Side-chain changes in an antibody Fv against a bacterial core-binding domain protein

The target was a bacterial core-binding (CB) domain-containing protein.

Target sequence: MESGNATIEPKPQKLLDRVRSAIRLRHYSPRTEEAYVGWIRRFVFFHHKRHPTEMGDAEVRQFLSDLAEKQSVSASTQNQALNALVFLYREVLQLPLGKMEPFVRAKRPKNLPLC

Starting Fv, numbered sequentially along each chain: VH: EVKLDETGGGLVQPGRPMKLSCVASGFNFEYRRINWVRQSPEKGLEWVAQILFELVNYETYYSDSVKGRFTISRDDSKSSVYLQMNNLRAEDMGIYYCTSTVLGKPYWGQGTLVTVSA VL: DVVMTQTPLSLPVSLGDQASISCRSSQSLVLSNGNTYFHWYLQKPGQSPKLLIYKVSNRFSGVPDRFSGSGSGTDFTLKISRVEAEDLGVYFCSQHSYWPITFGGGTKLEIK

Folding the sequences together gives this model.
Amino acid sequence: MESGNATIEPKPQKLLDRVRSAIRLRHYSPRTEEAYVGWIRRFVFFHHKRHPTEMGDAEVRQFLSDLAEKQSVSASTQNQALNALVFLYREVLQLPLGKMEPFVRAKRPKNLPLC
Amino acid sequence: EVKLDETGGGLVQPGRPMKLSCVASGFNFEYRRINWVRQSPEKGLEWVAQILFELVNYETYYSDSVKGRFTISRDDSKSSVYLQMNNLRAEDMGIYYCTSTVLGKPYWGQGTLVTVSA
Amino acid sequence: DVVMTQTPLSLPVSLGDQASISCRSSQSLVLSNGNTYFHWYLQKPGQSPKLLIYKVSNRFSGVPDRFSGSGSGTDFTLKISRVEAEDLGVYFCSQHSYWPITFGGGTKLEIK
Repeated sequence: MESGNATIEPKPQKLLDRVRSAIRLRHYSPRTEEAYVGWIRRFVFFHHKRHPTEMGDAEVRQFLSDLAEKQSVSASTQNQALNALVFLYREVLQLPLGKMEPFVRAKRPKNLPLC
Repeated sequence: EVKLDETGGGLVQPGRPMKLSCVASGFNFEYRRINWVRQSPEKGLEWVAQILFELVNYETYYSDSVKGRFTISRDDSKSSVYLQMNNLRAEDMGIYYCTSTVLGKPYWGQGTLVTVSA
Repeated sequence: DVVMTQTPLSLPVSLGDQASISCRSSQSLVLSNGNTYFHWYLQKPGQSPKLLIYKVSNRFSGVPDRFSGSGSGTDFTLKISRVEAEDLGVYFCSQHSYWPITFGGGTKLEIK
């Protein structure tokens, strides 16, 4: 049943408590839990402390691009950040993200024409 | 419906303390930064203090005119934000509003009057 | 801090006139997500400021369509197509794109 007629939003749990609960429900390790929380905090700080519920695809792409271009992180590190943010948005917030191509695809040769 | 309701204003002598409260409803209070803004005839609308949310450890910011004298705090379980004002001065007199932006829309309470008089 | 410069300071009009109020920011208010957190308020005598227009051009609920907002990066305009008596008061602009929140000095709309 829904509370839509009252128009008062239910009071949700703190977001990090929801993240930790979702991680633990899936039996991820404590190290994965802290890594994901760390990436979520870095993402928020990167965007001038905007809440993730006010951000989306563009903000995720900008953060991941900055990791590769300005901070020169490895593709493995950038993928860890992507996994944490995809988890946040799809599994915890249930907000859709579009398909995303990380900017750190330079280790694979571009599909150059054979002609 | 988003609501913000300020209380705690009144008459206070210079140098004395006062605490304002703001109770919020109708939005995810714990996800939003909350601000105090004041209004006086001399300075118009003036930002006073801001408190952020859990993800950034409830970080706080203050205008230079109130640093060291005012403390903003929040209690997410009560959907409330507070402004502890110490060593009040005549220039602190005005109407104090709490405000928050929800889905791009800034919401304000009705305000609470702070009068500083000898 | 972002400086918000509002003009005119006073705008005398007759009922039914068109009115136009300008607000300029000292830097672009457009954020990387494409949003511009620039807002207009009306404060009627004895009342708190009430939101009219949010994010440049969006009318808040219950605001008549004679109010319209427009603008870009640093230059913003509020227009009232046919001034009515209930429109009298002080109009403020604000920006929330950059910390701290800053406000224009106000424009008093008054009858000649």

Nothing here was measured; every structure and outcome is a computed prediction.

The first mutant carried heavy-chain L52Y + Y58N + E59I, and predicted affinity fell sharply from that of the starting design. Heavy-chain L52 had rested against target K49, heavy-chain E59 had formed a salt bridge with the same lysine, and heavy-chain Y58 had only grazed target K14. The mutant could not be placed reliably on the target. Isoleucine cannot replace a charge pair, which may have contributed, although the three changes were not separated.

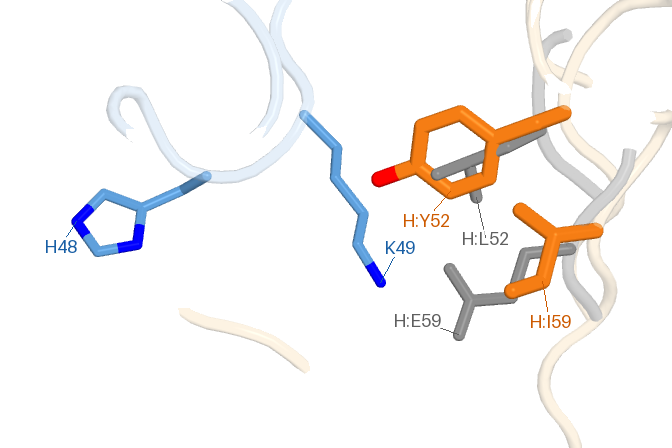
Heavy-chain L52Y + E59I, laid onto the earlier pose near target H48 and K49, with old side chains gray, new ones orange and target residues blue. These views use one predicted model apiece and draw its polar contacts as dashes; some don't hold up in repeat predictions, and the text doesn't count them.

With heavy-chain G26R + R32E + F53M, predicted binding was reduced. Heavy-chain R32 had hydrogen-bonded to target T53 and paired with target E54, while heavy-chain F53 had leaned on target H51. Heavy-chain G26 had no consistent partner. No dependable pose emerged, but reversing the charge at position 32 plausibly turned attraction into repulsion.

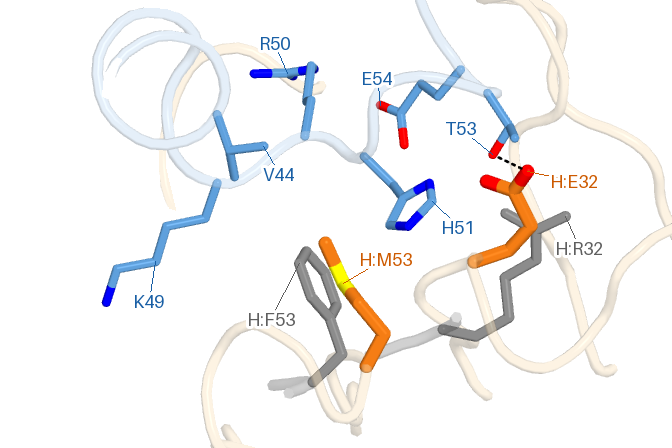
Heavy-chain R32E + F53M with target H51, T53 and E54.

Heavy-chain R32Y, made alone, gave a much poorer predicted binder, again with an uncertain placement. Tyrosine can donate a hydrogen bond but has no positive charge to offer target E54, which suggested that the arginine's salt bridge mattered.

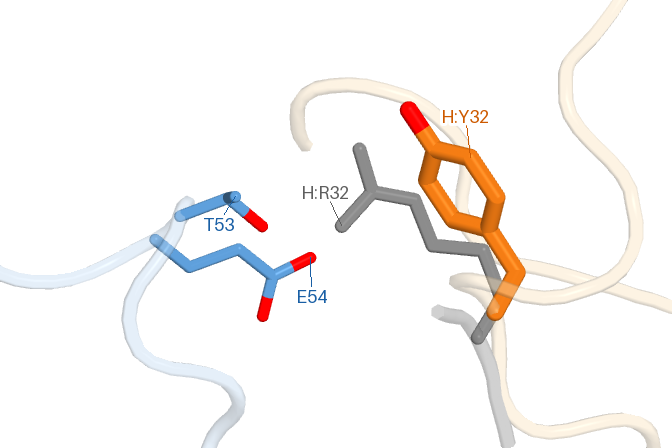
Heavy-chain R32Y, laid onto the earlier pose beside target T53 and E54.

Heavy-chain N28Y was predicted to be deleterious. This CDR-H1 asparagine had made no lasting contact with the target, and the mutant had no well-defined pose, so the contacts did not explain the loss.

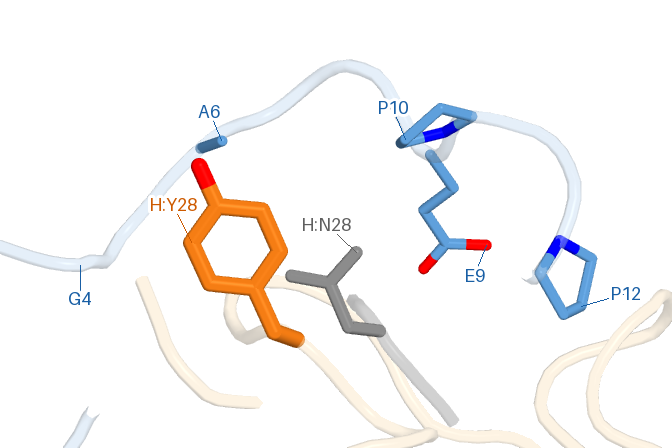
Heavy-chain N28Y with target G4, A6, E9, P10 and P12.

When heavy-chain Y31W + light-chain N33H was tried, predicted affinity fell steeply. Heavy-chain Y31 had lain against target H51 and T53 and hydrogen-bonded to target R18, and light-chain N33 had hydrogen-bonded to target E59. The new complex was too uncertain to read. Tryptophan is larger than tyrosine and lacks its hydroxyl, so it may have fitted badly, though the light-chain change could also have been responsible.

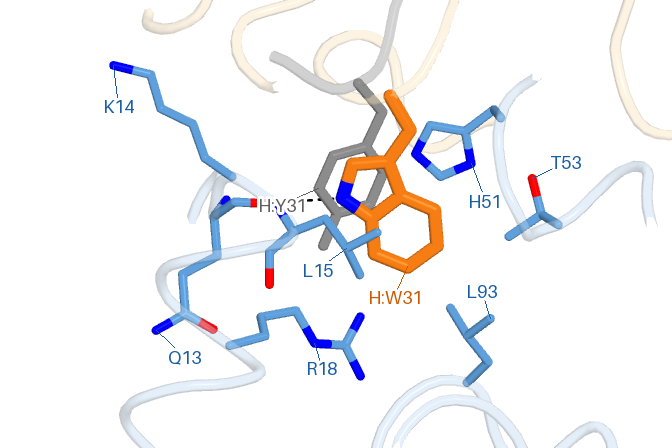
Heavy-chain Y31W with target L15, R18, H51 and T53.

Heavy-chain L55V + light-chain L31M + light-chain W99L improved predicted binding. In CDR-H2, heavy-chain L55 had touched target L16 and P52. Valine sat against target L15 and V44 instead and kept the backbone hydrogen bond to target R41. Light-chain M31 reached target H48, where leucine had found no regular partner, and light-chain position 99 had no steady contact before or after. Light-chain S32 traded a backbone hydrogen bond with target Q62 for a bond to target H48, and light-chain N33 lost its bond to target E59. The compact, beta-branched valine may have suited this hydrophobic patch, but no single change could be credited. All three were carried forward in the new running best.

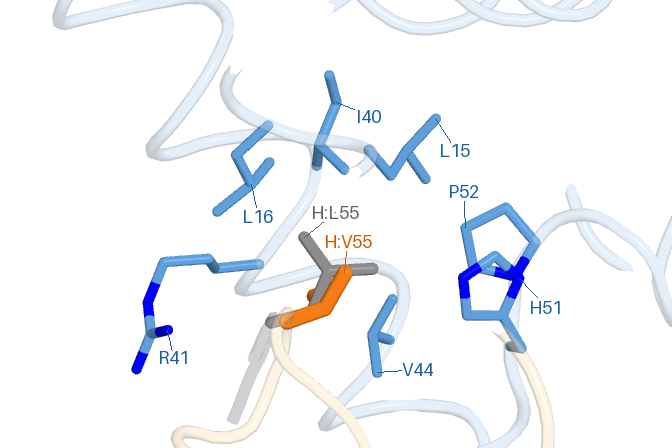
Heavy-chain L55V among target L15, L16, R41, V44 and P52.

Heavy-chain V55L + N57D + Y58F made a poorer predicted binder than the running best. The restored leucine spread across target L15, L16, V44, H51 and P52 but lacked the backbone hydrogen bond to target R41. Heavy-chain positions 57 and 58 lost their faint contacts with target R41 and K14. Heavy-chain E54 also gave up its bond to the backbone of target L16, and heavy-chain V56 left target F45, although light-chain N33 met target F46. Broader packing may not have made up for the lost hydrogen bonds.

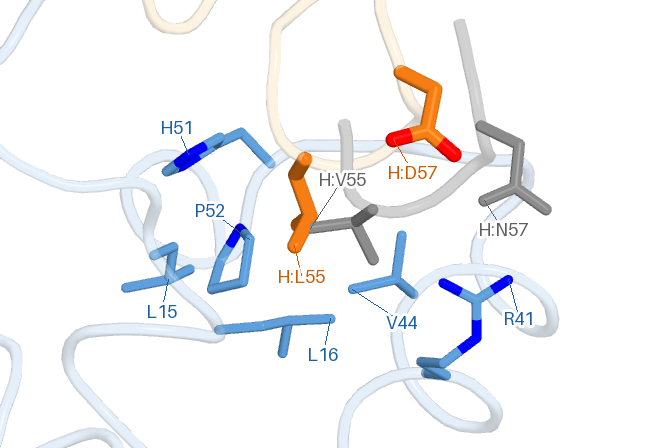
Heavy-chain V55L + N57D with target L15, L16, R41, V44, H51 and P52.

With heavy-chain V55I + L103G, predicted affinity rose. Isoleucine kept valine's contacts with target L15 and V44 and the backbone hydrogen bond to target R41, while adding packing against target L16, R41 and P52. In CDR-H3, heavy-chain L103 had only brushed target T53 and E54, and glycine made no consistent contact. Heavy-chain Y58 gained a hydrogen bond to target K14, and light-chain M31 moved off target H48. Isoleucine is beta-branched like valine but one carbon larger, so it may have filled the patch without disturbing the loop, though the glycine could have contributed too. Both changes entered the running best.

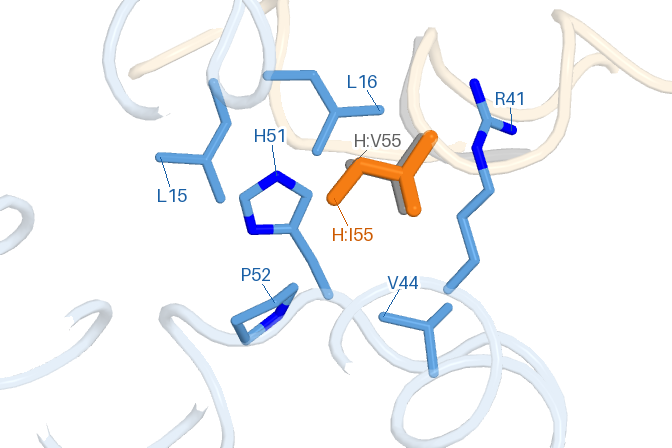
Heavy-chain V55I among target L15, L16, R41, V44 and P52.

Heavy-chain E54T + G103F greatly reduced predicted binding and left no trustworthy pose. Heavy-chain E54 had lain along target K14 and L16 and hydrogen-bonded to the backbone of target L15 and L16, despite the nearby negative charge of target D17. Threonine was probably too short to reproduce those bonds, and the effect of added bulk at heavy-chain position 103 could not be separated.

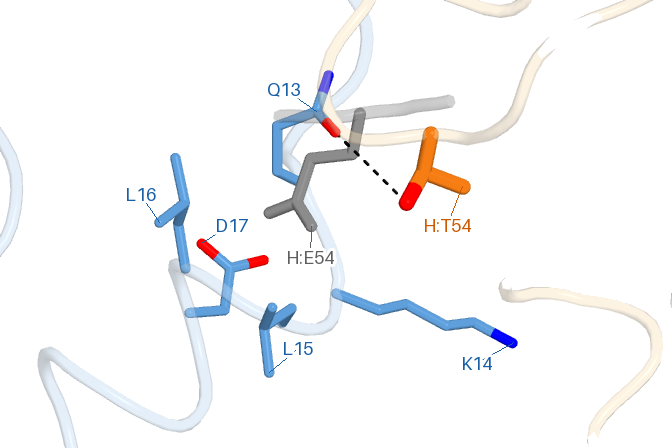
Heavy-chain E54T beside target K14, L15, L16 and D17.

On its own, heavy-chain E54Y was predicted to be strongly deleterious, and its placement was also uncertain. Both replacements had removed the like charge near target D17, yet neither mutant benefited. A carboxylate is a good acceptor for exposed backbone amides, and that role seemed to outweigh any repulsion.

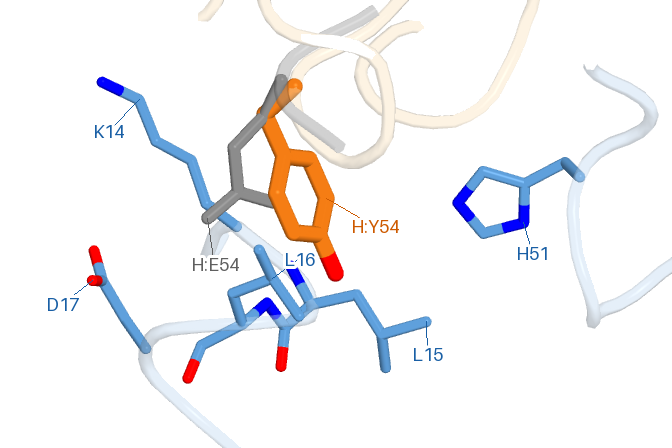
Heavy-chain E54Y, laid onto the earlier pose near target K14, L15, L16 and D17.

For light-chain M31L + S32T, both in CDR-L1, predicted affinity fell. Neither methionine nor leucine at light-chain position 31 held a steady contact, and threonine hydrogen-bonded to target H48 just as serine had. The contacts offered no explanation.

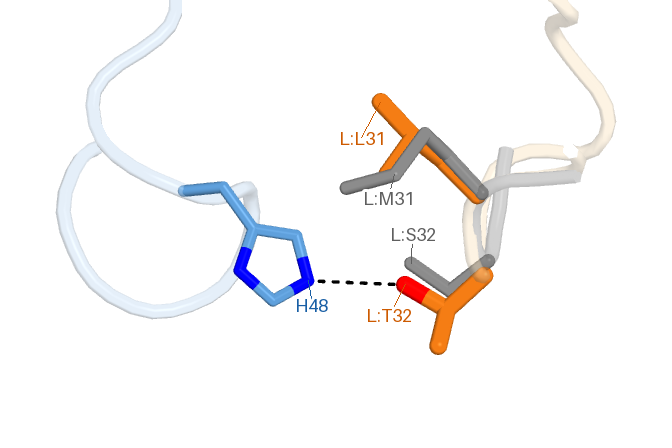
Light-chain M31L + S32T with target H48.

Heavy-chain Y58Q reduced predicted binding. The tyrosine's hydrogen bond to target K14 dwindled to a glancing touch, even as heavy-chain F53 picked up contacts with target V44 and R50. The rigid ring may have positioned a polar group for the lysine better than a flexible glutamine could.

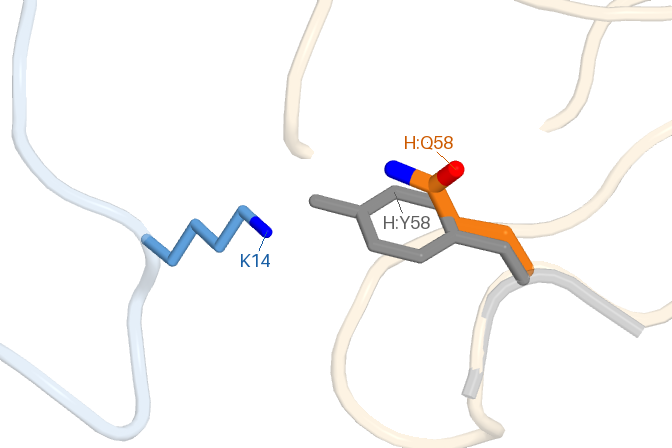
Heavy-chain Y58Q beside target K14.

The mutant with heavy-chain F53I + light-chain Y37W was a poorer predicted binder. Isoleucine still met target H51, and the tryptophan skimmed target R50, where tyrosine had made no regular contact. The Fv shifted, however, bringing light-chain M31 to target H48 and light-chain N33 to target F46 and H47. Meanwhile heavy-chain Y31 lost target L15 and R18, and heavy-chain R32 lost its hydrogen bond to target T53. The light-chain gains apparently did not offset what the heavy chain gave up.

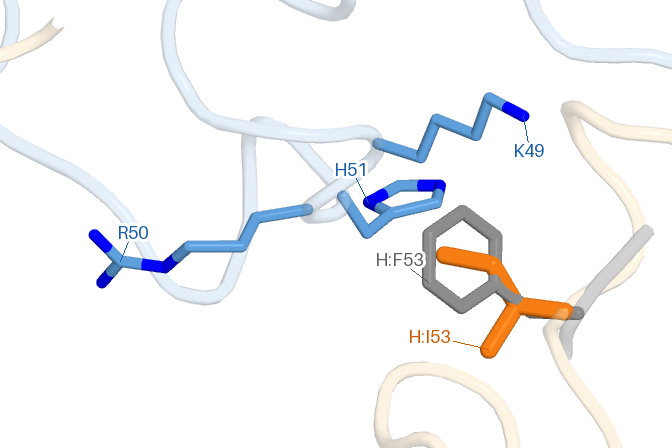
Heavy-chain F53I with target K49, R50 and H51, the old binder laid onto the new pose.

After heavy-chain Y31G + N57Q, predicted affinity fell by a wide margin. Heavy-chain Y31 had packed against target L15, H51 and T53 and hydrogen-bonded to target R18, whereas glycine scarcely reached target H51, T53 and E54. Heavy-chain position 57 remained at the fringe of target R41. Elsewhere, heavy-chain I55 lost its packing against that arginine and heavy-chain S77 met target K11. Removal of the aromatic ring seemed the likelier cause, though it was not tested alone.

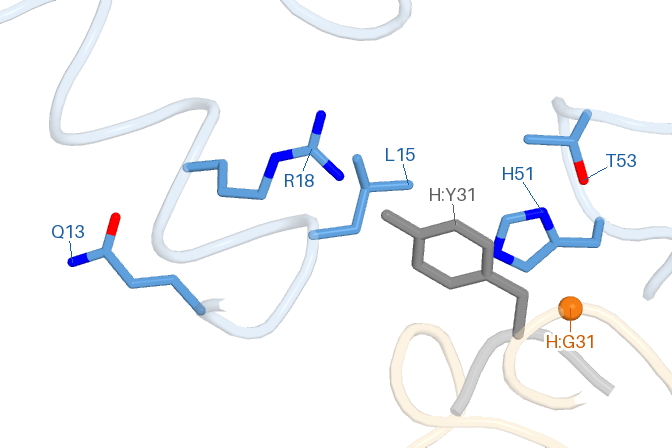
Heavy-chain Y31G with target L15, R18, H51 and T53.

Heavy-chain R33V was predicted to be beneficial. The arginine had hydrogen-bonded to the backbone of target K49, while valine packed against that residue and the Fv settled into a different position. Heavy-chain Q50 gained a hydrogen bond to target K49, heavy-chain L52 reached target F45, and heavy-chain Y31 reached target E54. In exchange, heavy-chain Y31 let go of target L15 and R18, and heavy-chain R32 lost its bond to target T53, so those contacts appeared dispensable in this pose. Taking a long, positive side chain away from target K49 and R50 may have eased crowding or repulsion. The change joined the running best.

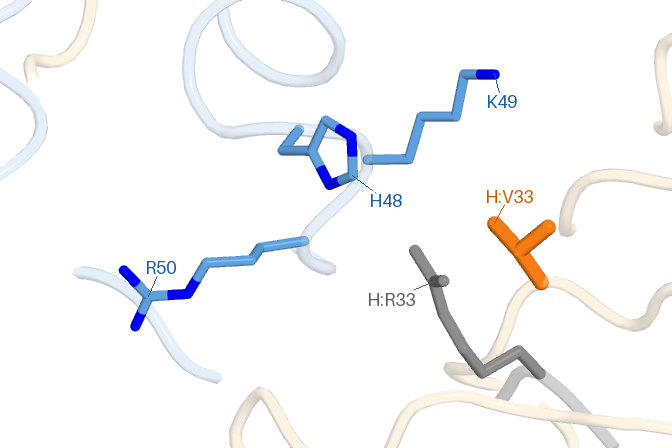
Heavy-chain R33V beside target H48, K49 and R50.

Heavy-chain R32L + V33E + Y58R produced a far poorer predicted binder. Leucine gave up the salt bridge to target E54, and glutamate hardly touched target K49 despite their opposite charges. The new arginine put a positive charge close to target K14, which tyrosine had only grazed in the shifted pose. Heavy-chain I55 and N57 gained hydrogen bonds to target R41, but heavy-chain Y31, Q50 and F53 lost contacts with target E54, K49 and R50, respectively. A worse match of charges was a plausible cause.

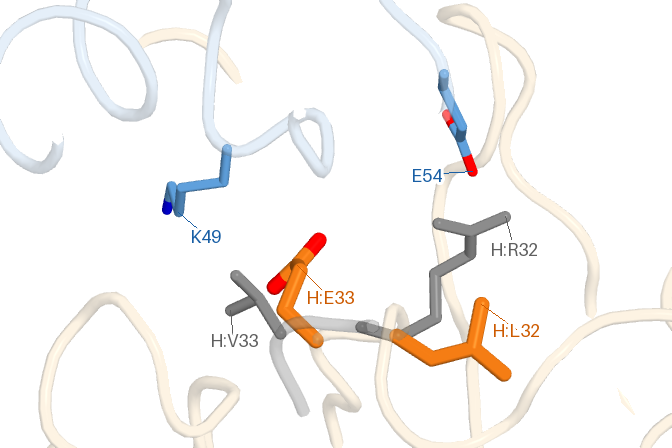
Heavy-chain R32L + V33E with target K49 and E54.

With heavy-chain Y31S + light-chain S97Y, predicted binding was reduced. Serine kept the contact with target H51 but not those with target T53 and E54. Light-chain Y97 packed against target H48, which the original serine had only brushed, and heavy-chain Y61 gained a hydrogen bond to target R41. These additions may have been too little to repay the loss of the heavy-chain ring.

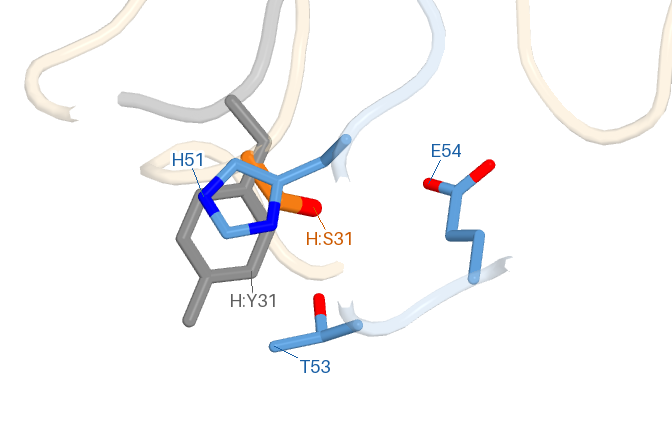
Heavy-chain Y31S with target H51, T53 and E54.

The best design overall carried heavy-chain R33V + L55I + L103G and light-chain L31M + W99L. It was a far better predicted binder than the starting Fv, and its interface was modelled with confidence.

Final sequence: VH: EVKLDETGGGLVQPGRPMKLSCVASGFNFEYRVINWVRQSPEKGLEWVAQILFEIVNYETYYSDSVKGRFTISRDDSKSSVYLQMNNLRAEDMGIYYCTSTVGGKPYWGQGTLVTVSA VL: DVVMTQTPLSLPVSLGDQASISCRSSQSLVMSNGNTYFHWYLQKPGQSPKLLIYKVSNRFSGVPDRFSGSGSGTDFTLKISRVEAEDLGVYFCSQHSYLPITFGGGTKLEIK

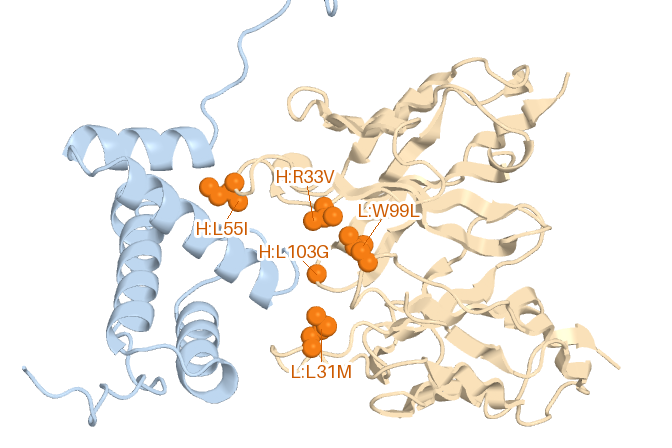
The whole final complex, with the target pale blue, the binder pale orange and side chains that differ from the start as orange spheres.

The predictions favored an interface carried mainly by CDR-H1 and CDR-H2. In CDR-H1, they favored tyrosine at heavy-chain position 31 to cover target H51, T53 and E54, arginine at 32 to pair with target E54, and a small nonpolar valine at 33 against target K49. That valine was the only gain traced to a single change. In CDR-H2, they favored glutamate at heavy-chain position 54 for the backbone of target L15 and L16, and tyrosine at 58 near target K14. With less certainty, because the changes came in groups, they favored phenylalanine at heavy-chain position 53 against target V44 and K49 to H51, a beta-branched hydrophobic residue at 55 for target L15, L16 and P52, and glutamate at 59, which ended up paired with target R41. Light-chain S32, N33, Y37 and H96 added support around target F46 and H48.

The predictions argued against removing or reversing the charge at heavy-chain position 32, replacing the glutamate at 54, shrinking or enlarging the ring at 31, and placing arginine beside target K14 or K49. They also disfavored mutants that added contacts around the edge of the site while giving up the heavy-chain aromatic rings at its center.